# Replacements in an antibody Fv against a tRNA-binding domain

The target was the tRNA-binding domain of methionine--tRNA ligase from Xanthomonas axonopodis pv. citri.

Target sequence, its residues cited without a prefix: DFAKLDLRIGKVLACEFVEGSDKLLRFELDAGELGTRQIFSGIRASYREPETLVGRSVVFIANLAPRKMRFGISEGMILSAGFDGGALALLDADSGAQPGMPVR

Starting Fv, its heavy (H:) and light (L:) chains each numbered sequentially: VH: QVQLVQSGAEVKKPGASVKVSCKASGYTGLRYAINWMRQAPGQGLEWMGWIRVYDGETTYADKFQGRVTFTLDTSISTAYMELSRLRSDDTAVYYCARHRVRQYYFKYWGQGTLVTVSS VL: DVVMTQSPLSLPVTLGQPASISCRSSQSVEYYKDIDLLHWYLQKPGQSPQLLIYLDDERYSGVPDRFSGSGSGTDFTLKISRVEAEDVGVYYCMQSLQDPRTFGQGTKLEIK

This is the structural model for those sequences.
Amino acid sequence: DFAKLDLRIGKVLACEFVEGSDKLLRFELDAGELGTRQIFSGIRASYREPETLVGRSVVFIANLAPRKMRFGISEGMILSAGFDGGALALLDADSGAQPGMPVR
Amino acid sequence: QVQLVQSGAEVKKPGASVKVSCKASGYTGLRYAINWMRQAPGQGLEWMGWIRVYDGETTYADKFQGRVTFTLDTSISTAYMELSRLRSDDTAVYYCARHRVRQYYFKYWGQGTLVTVSS
Amino acid sequence: DVVMTQSPLSLPVTLGQPASISCRSSQSVEYYKDIDLLHWYLQKPGQSPQLLIYLDDERYSGVPDRFSGSGSGTDFTLKISRVEAEDVGVYYCMQSLQDPRTFGQGTKLEIK
């Protein structure tokens, strides 16, 4: 089941609040050979200064079907960890990680 | 509250060039493109191309290739469109509009700049 | 180039009545299943175009719910359920799947 998800490193090129949403951040990721990905993520409550995420490497699912939302097209899913009702944490990558690098 | 403010109307003779400015405000990032359109009197909208702000990459519609140049001055958040070797059928209102990287539609438009080419 | 053809080009409507505008593309504007890169703009007299509908059927912020978009692939429709005086202007569809971006010829809506 893990092998059915194409997990990749994405480097954050931009991150911002989504106008009209109290839950979403808009991410623009450098995914290496996969190109640039726009992803909407419901972690706004845990990341109230989204500009500070620029340059960070995150883990995302690259092989999900694009999803049309009111705010645009979401082209993957960024992984986060958290307990029910608790704060969410993005998954960091080691200093050796590069955009588009597969995660196994 | 993103705004695009264009330079004022211009009157030119055939053979001259015109340079229209488009100043962006209300957004601090660089991950967008400025598109240029024009609209001749009584006619529809025509896309001329775009310039991507973060790297200066340009695309020109074939019709304008060789006559139009898009440039940026990022220090004042301003894009420019220069059209050379003007003809009377270049008389139009010129618009700038922006789209964000990976967003495919124009939310924000400049107010338009009338360029009149007459002898 | 993707040619966008609108009909009608002139649309006189009685206040309070519905209006419908067709936009057809010479090639599919589908980005992915059920996602079409087809957008609608309204240019009111003397103004710049303004975004009305994007991605076929998503209303832009502040656009009344009497406006709706529908369609897929090559055939698209903008509907106004009850025309108001403020709806006067020229409506343009635009595709953004391919460069050059291309607009329909425009549909002039006016109150008769």
């Amino acid at each position: 089941d893990f092998a059915k998800l194409d997990l990749r490193i994405g480097k954050v090129l931009a991150c911002e609040f989504v106008e009209g949403s109290d839950k979403l951040l808009r991410f623009e990721l450098d995914a290496g050979e996969l190109g640039t990905r726009q992803i909407f993520s419901g972690i706004r409550a845990s990341y109230r200064e989204p500009e500070t995420l620029v340059g960070r490497s995150v883990v995302f699912i690259a092989n999900l079907a694009p999803r049309k939302m009111r705010f645009g097209i979401s082209e993957g899913m960024i992984l986060s960890a958290g307990f029910d009702g608790g704060a969410l944490a993005l998954l960091d990558a080691d200093s050796g990680a590069q955009p588009g690098m597969p995660v196994r | 509250q993103v705004q695009l403010v264009q330079s004022g109307a211009e009157v030119k003779k055939p053979g001259a060039s015109v340079k229209v400015s488009c100043k962006a405000s209300g957004y601090t990032g660089l991950r967008y493109a400025i598109n240029w359109m024009r609209q001749a009197p009584g006619q529809g909208l025509e896309w001329m191309g775009w310039i991507r702000v973060y790297d200066g990459e340009t695309t020109y519609a074939d019709k304008f290739q060789g006559r139009v140049t898009f440039t940026l001055d990022t220090s004042i958040s301003t894009a420019y469109m220069e059209l050379s070797r003007l003809r009377s059928d270049d008389t139009a209102v010129y618009y700038c509009a922006r789209h964000r990287v990976r967003q495919y539609y124009f939310k924000y438009w400049g107010q338009g700049t009338l360029v009149t080419v007459s002898s | 180039d993707v040619v966008m053809t609108q009909s009608p080009l002139s649309l006189p409507v009685t206040l309070g009545q519905p209006a419908s505008i067709s936009c057809r593309s010479s090639q599919s504007v589908e980005y992915y299943k059920d996602i079409d890169l087809l957008h609608w703009y309204l240019q009111k007299p003397g103004q710049s175009p303004q975004l009305l509908i994007y991605l076929d059927d998503e209303r832009y912020s502040g656009v009344p719910d009497r406006f709706s978009g529908s369609g897929s692939g090559t055939d698209f429709t903008l509907k106004i359920s009850r025309v108001e005086a403020e709806d006067v202007g020229v409506y343009y569809c635009m595709q953004s799947l391919q460069d050059p971006r291309t607009f329909g010829q425009g549909t002039k809506l006016e109150i008769k």

All structures and binding effects described here were computed, and none should be taken as an experimental finding.

## Round 1: H:V101P

H:Val101, in CDR-H3, lay against Glu28 and made a backbone hydrogen bond to Arg26. In the prediction, the proline variant looked like a worse binder than its parent, the starting design.

Proline kept both contacts, and some formed elsewhere, but H:Arg31 lost its packing against Leu13 and Glu28 and its salt bridge to Glu28. That indirect loss was the likely cost.

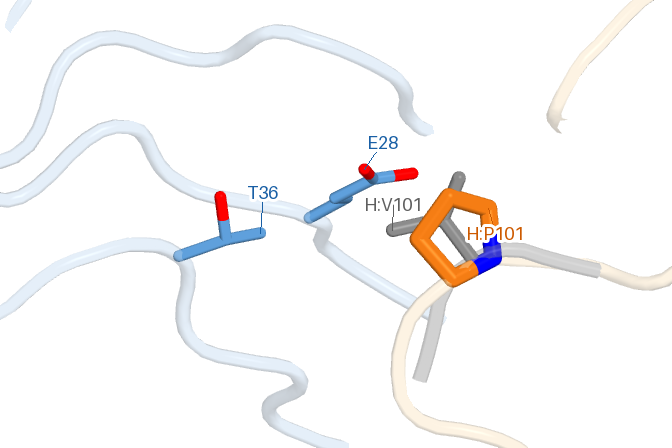
H:V101P with Glu28 and Thr36, showing the old side chain in gray, the new in orange and target residues in blue. The close-ups each come from a single predicted structure, whose polar contacts are dashed; the discussion ignores those that don't recur across predictions.

## Round 2: H:R102K

H:Arg102, also in CDR-H3, rested on Thr36 and Gln38 and formed a salt bridge with Glu75. Carrying lysine, the binder had a stronger predicted interaction and became the new parent.

Lysine preserved all three contacts, and L:Glu58 now reached Lys68. A slimmer cation may have fitted more easily, though such similar contacts hardly explained the gain.

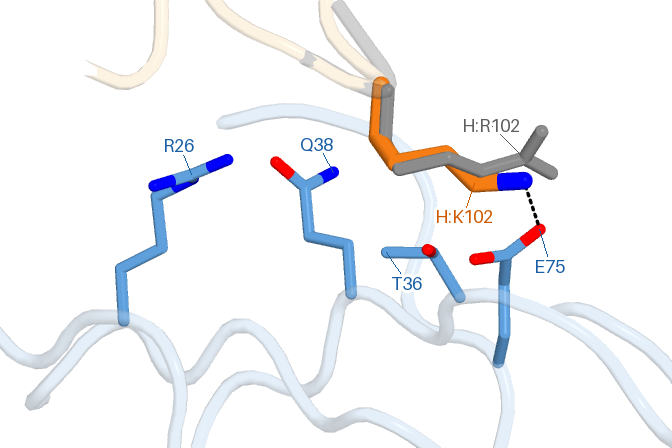
H:R102K with Arg26, Thr36, Gln38 and Glu75.

## Round 3: H:Y54A

H:Tyr54, in CDR-H2, had no lasting contact with the target. Set against the parent, the alanine variant was predicted to be equivalent, and it was not kept.

Alanine made no stable contact either. Although some contacts rearranged elsewhere, the ring appeared dispensable.

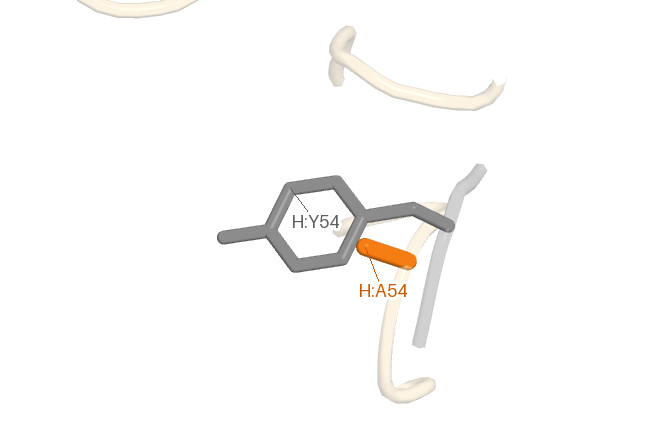
H:Y54A, with no target residue near enough to draw.

## Round 4: H:K102Y + H:Q103W + H:Y105W + L:Y31W

In CDR-H3, H:Lys102 engaged Thr36, Gln38 and Glu75, H:Gln103 grazed Arg26, Gln38, Phe40 and Phe71, and H:Tyr105 brushed Phe71. L:Tyr31, in CDR-L1, lay against Ile73 and hydrogen-bonded to Glu75. With all four replacements present, the predicted hold loosened greatly, and the parent stayed.

The variant could not be placed reliably on the target, so its contacts were unknown. Removing two partners of Glu75 while adding so much bulk was a plausible cause, but no single replacement could be blamed.

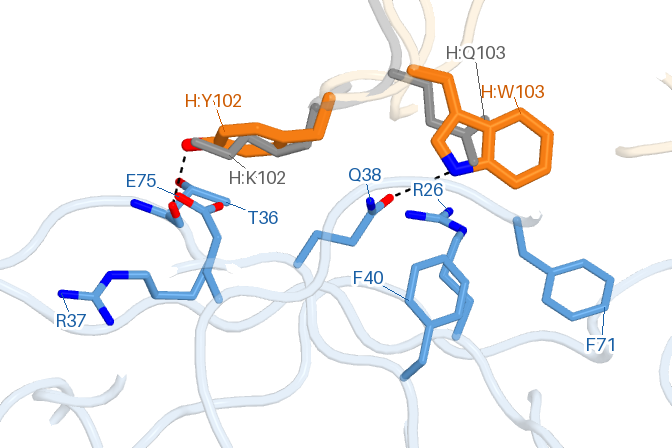
H:K102Y + H:Q103W with Arg26, Thr36, Arg37, Gln38, Phe40, Phe71 and Glu75.

## Round 5: L:L55D

L:Leu55, in CDR-L2, nestled against Lys68, Gly72 and Ile73, with a backbone hydrogen bond to Lys68. The prediction for aspartate: a worse binder than the parent, which was retained.

The backbone bond survived, but the packing vanished and no salt bridge to Lys68 replaced it. This spot probably favored a nonpolar side chain despite the nearby positive charge, since a carboxylate is costly to strip of water.

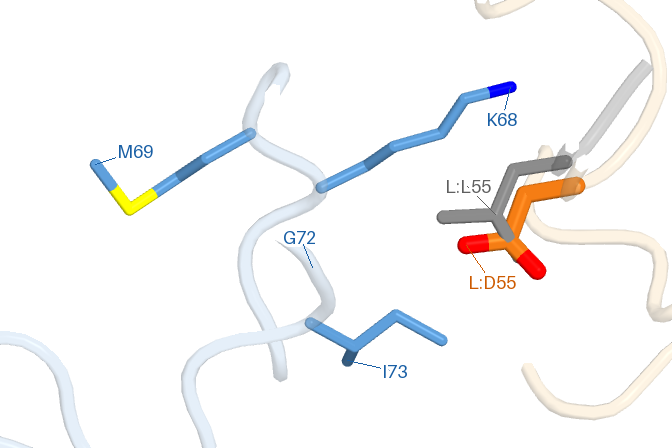
L:L55D with Lys68, Met69, Gly72 and Ile73.

## Round 6: H:V53T + H:V101P + H:K102R + L:Y32S

H:Val53, in CDR-H2, had no stable target contact. H:Val101 met Arg26 and Glu28, H:Lys102 met Thr36, Gln38 and Glu75, and L:Tyr32, in CDR-L1, covered Ala65 and Pro66. As modelled, the variant looked neither better nor worse than the parent, and it was set aside.

Threonine found no partner, proline kept valine's contacts, arginine held Gln38 and Glu75 but not Thr36, and serine touched only Pro66. Proline and arginine had each been the poorer option earlier, so their effects may have depended on context. Notably, H:Arg31 kept its contacts this time.

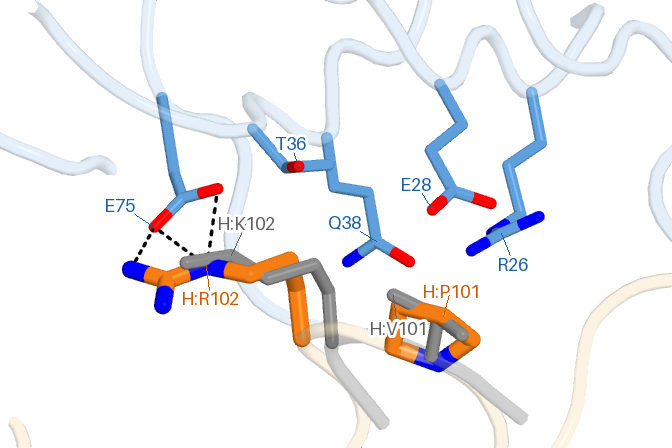
H:K102R + H:V101P with Arg26, Glu28, Thr36, Gln38 and Glu75.

## Round 7: H:Y27R + H:K102M + H:Y104V + L:E58Q

H:Tyr27, in CDR-H1, only skimmed Glu16. In CDR-H3, H:Lys102 paired with Glu75 and H:Tyr104 leaned on Ile73, while L:Glu58, in CDR-L2, lay along Lys68 and Arg70. Carrying these replacements, the binder had a weaker computed interaction than the parent and was dropped.

Arginine gained a salt bridge to Glu16, and methionine touched Glu28, Thr36, Arg37 and Gln38 but could not pair with Glu75. Valine lost Ile73, glutamine kept only Arg70, and H:Val101 let go of Arg26 and Glu28. The new contacts apparently did not repay these losses, whose separate costs were unresolved.

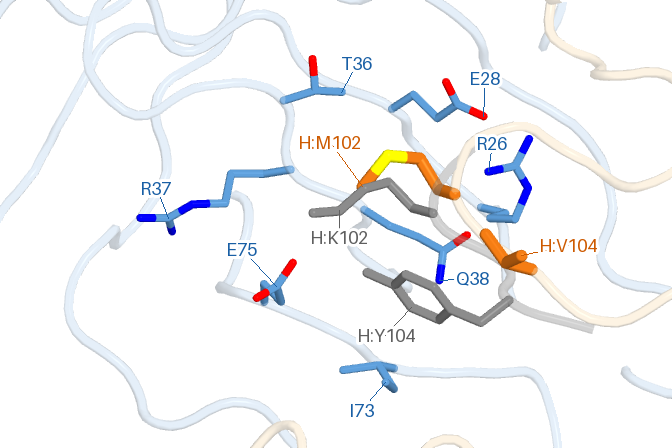
H:K102M + H:Y104V with Arg26, Glu28, Thr36, Arg37, Gln38, Ile73 and Glu75.

## Round 8: H:R100H + L:I35W + L:L55W + L:D57Y

H:Arg100, in CDR-H3, formed a salt bridge with Glu16, close to the like-charged Arg26. L:Ile35, in CDR-L1, touched Pro66, Lys68 and Ile73, L:Leu55 touched Lys68, Gly72 and Ile73, and L:Asp57, in CDR-L2, paired with Lys68. Against the parent, predicted binding came out far worse, and the set was discarded.

Both salt bridges became hydrogen bonds. L:Trp35 traded Pro66 for Gly72, L:Trp55 met only Phe71 and Gly72, and the binder shifted, with H:Arg31 leaving Leu13 and Glu28. The large rings may have crowded a surface suited to smaller side chains, though the lost charges could also have mattered.

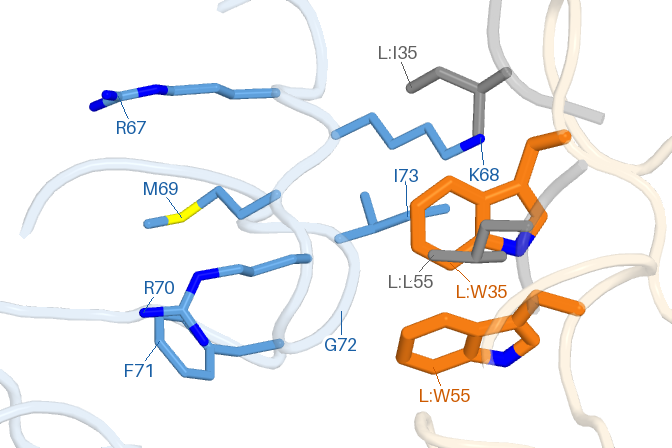
L:I35W + L:L55W with the target stretch from Arg67 to Ile73.

## Round 9: L:E58I

L:Glu58 lay along Lys68 and Arg70 without forming a salt bridge to either. With isoleucine present, the predicted hold tightened slightly, and this variant became the parent.

Isoleucine touched the same pair, while packing lapsed between H:Tyr104 and Ile73 and between framework residue L:Tyr54 and Arg70. Lysine and arginine have long hydrocarbon stems, which may have slightly preferred a nonpolar neighbor.

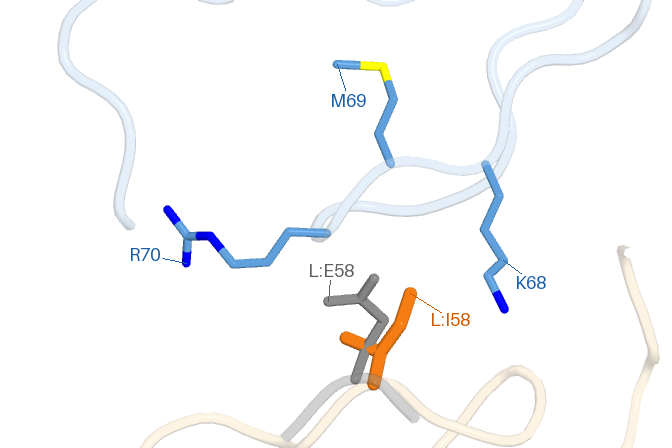
L:E58I with Lys68, Met69 and Arg70.

## Round 10: H:L30N + H:E57K + H:Q103E + H:Y105W

H:Leu30, in CDR-H1, and H:Glu57, in CDR-H2, had no persistent target contacts. H:Gln103 hydrogen-bonded to the backbone of Phe71, a residue H:Tyr105 just brushed. The prediction for the four together: a better binder, which took over as parent.

Tryptophan grazed Phe71 and Gly72, and the other three made no stable contact. Elsewhere, H:Arg100 settled against Arg26, H:Lys102 against Glu75 and H:Tyr104 against Ile73, while L:Leu55 left Gly72. CDR-H3 may have seated better, but no one replacement could be credited.

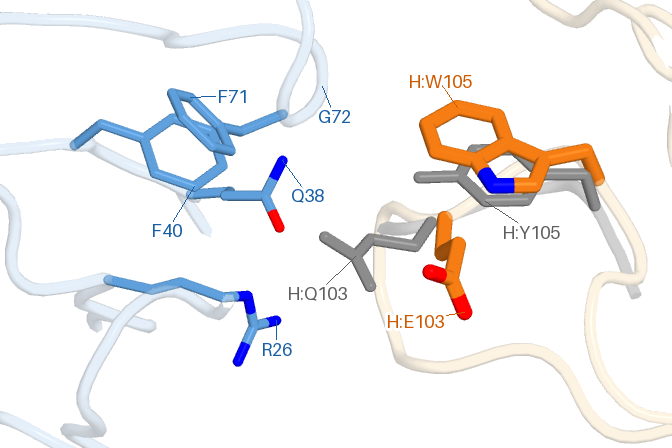
H:Q103E + H:Y105W with Arg26, Gln38, Phe40, Phe71 and Gly72.

## Round 11: L:Y32F

L:Tyr32 rested on Ala65 and Pro66. The phenylalanine variant looked, in the model, like neither a better nor a worse binder, so the parent stood.

The ring kept both contacts, suggesting that the hydroxyl added little. L:Tyr54 lost its packing against Arg70 at no evident cost.

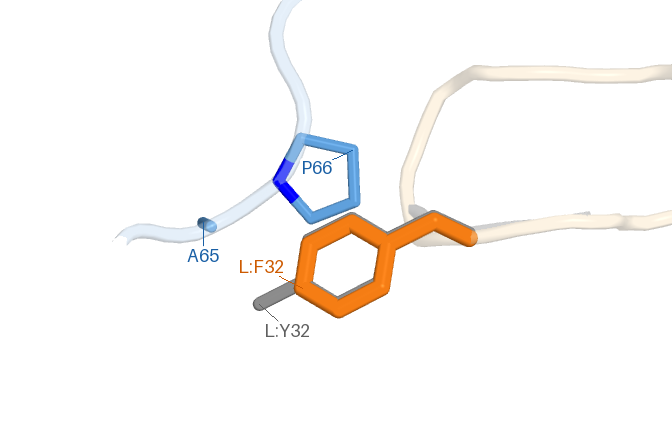
L:Y32F with Ala65 and Pro66.

## Round 12: L:Y32A

This replacement removed the whole ring that covered Ala65 and Pro66. Carrying alanine, the binder had a predicted interaction matching that of the parent, which remained in place.

Alanine reached only Pro66, and L:Leu55 regained Gly72. The Ala65 contact appeared to be worth little.

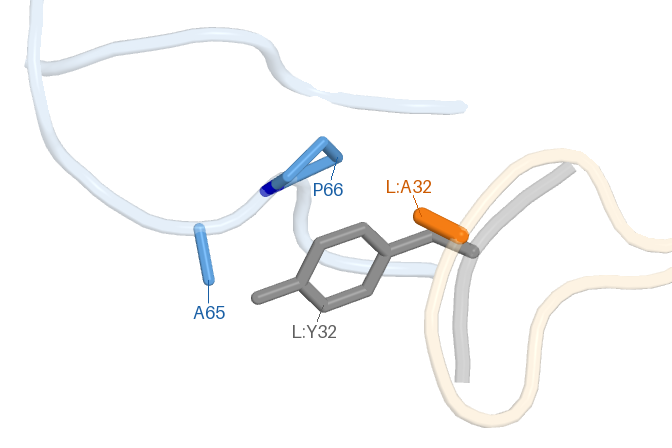
L:Y32A with Ala65 and Pro66.

## Round 13: L:Y32S

The same tyrosine over Ala65 and Pro66 gave way to a small polar residue. Compared with the parent, computed binding was equivalent, and tyrosine stayed.

Serine touched Pro66 alone, and L:Tyr54 again lost its packing against Arg70. Taken together, the three variants suggested that neither size nor polarity mattered much here.

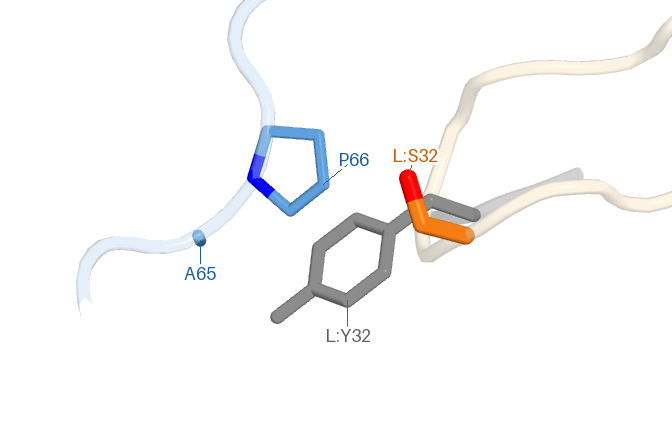
L:Y32S with Ala65 and Pro66.

## Round 14: L:D57Q

L:Asp57 formed a salt bridge with Lys68. With glutamine present, the predicted hold was about the same as the parent's, and the replacement was not adopted.

Glutamine hydrogen-bonded to Lys68, which exchanged its backbone hydrogen bond with L:Leu55 for one with L:Asp34. H:Tyr27 also gained a hydrogen bond to Glu16. A neutral polar partner therefore seemed sufficient for Lys68.

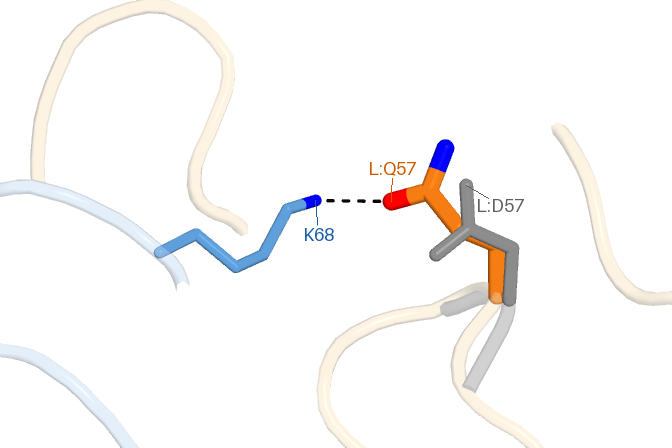
L:D57Q with Lys68.

## The final design and what the target favored

The best design came from round 10 and carried H:L30N + H:E57K + H:R102K + H:Q103E + H:Y105W + L:E58I. It was predicted to bind far better than the start, with a confidently modelled interface.

Final sequence: VH: QVQLVQSGAEVKKPGASVKVSCKASGYTGNRYAINWMRQAPGQGLEWMGWIRVYDGKTTYADKFQGRVTFTLDTSISTAYMELSRLRSDDTAVYYCARHRVKEYWFKYWGQGTLVTVSS VL: DVVMTQSPLSLPVTLGQPASISCRSSQSVEYYKDIDLLHWYLQKPGQSPQLLIYLDDIRYSGVPDRFSGSGSGTDFTLKISRVEAEDVGVYYCMQSLQDPRTFGQGTKLEIK

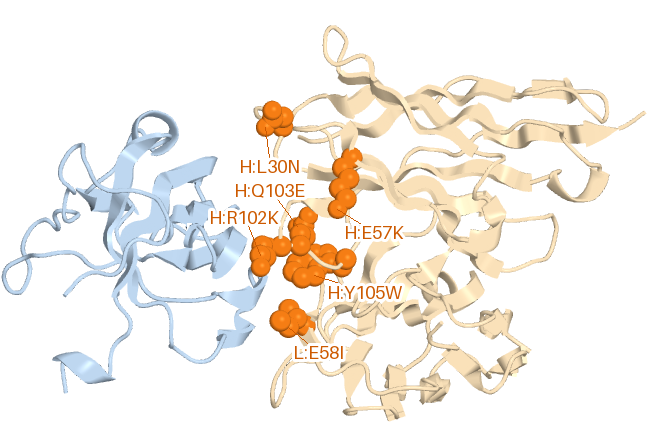
The whole final complex, with the target in pale blue, the binder in pale orange and side chains that differ from the start as orange spheres.

On the heavy chain, the predictions favored positive charges facing the target's glutamates: H:Arg31 at Glu28, H:Arg100 at Glu16 and H:Lys102 at Glu75, where lysine beat arginine in the direct comparison. H:Val101 added a backbone bond to Arg26, and H:Tyr104 covered Ile73.

On the light chain, they favored medium-sized aliphatic side chains around Lys68, namely L:Ile35, L:Leu55 and, slightly, L:Ile58. Polar contacts came from L:Tyr31 to Glu75, L:Tyr54 to the Arg70 backbone, and aspartate or glutamine at L:57 to Lys68. Several of these positions were never varied alone, so their preferences remained inferred. H:54 and L:32 tolerated much smaller residues.

The predictions disfavored aspartate at L:55, proline on its own at H:101, combinations that removed the positive charge at H:102 and, most of all, sets that brought several large aromatics into the interface at once.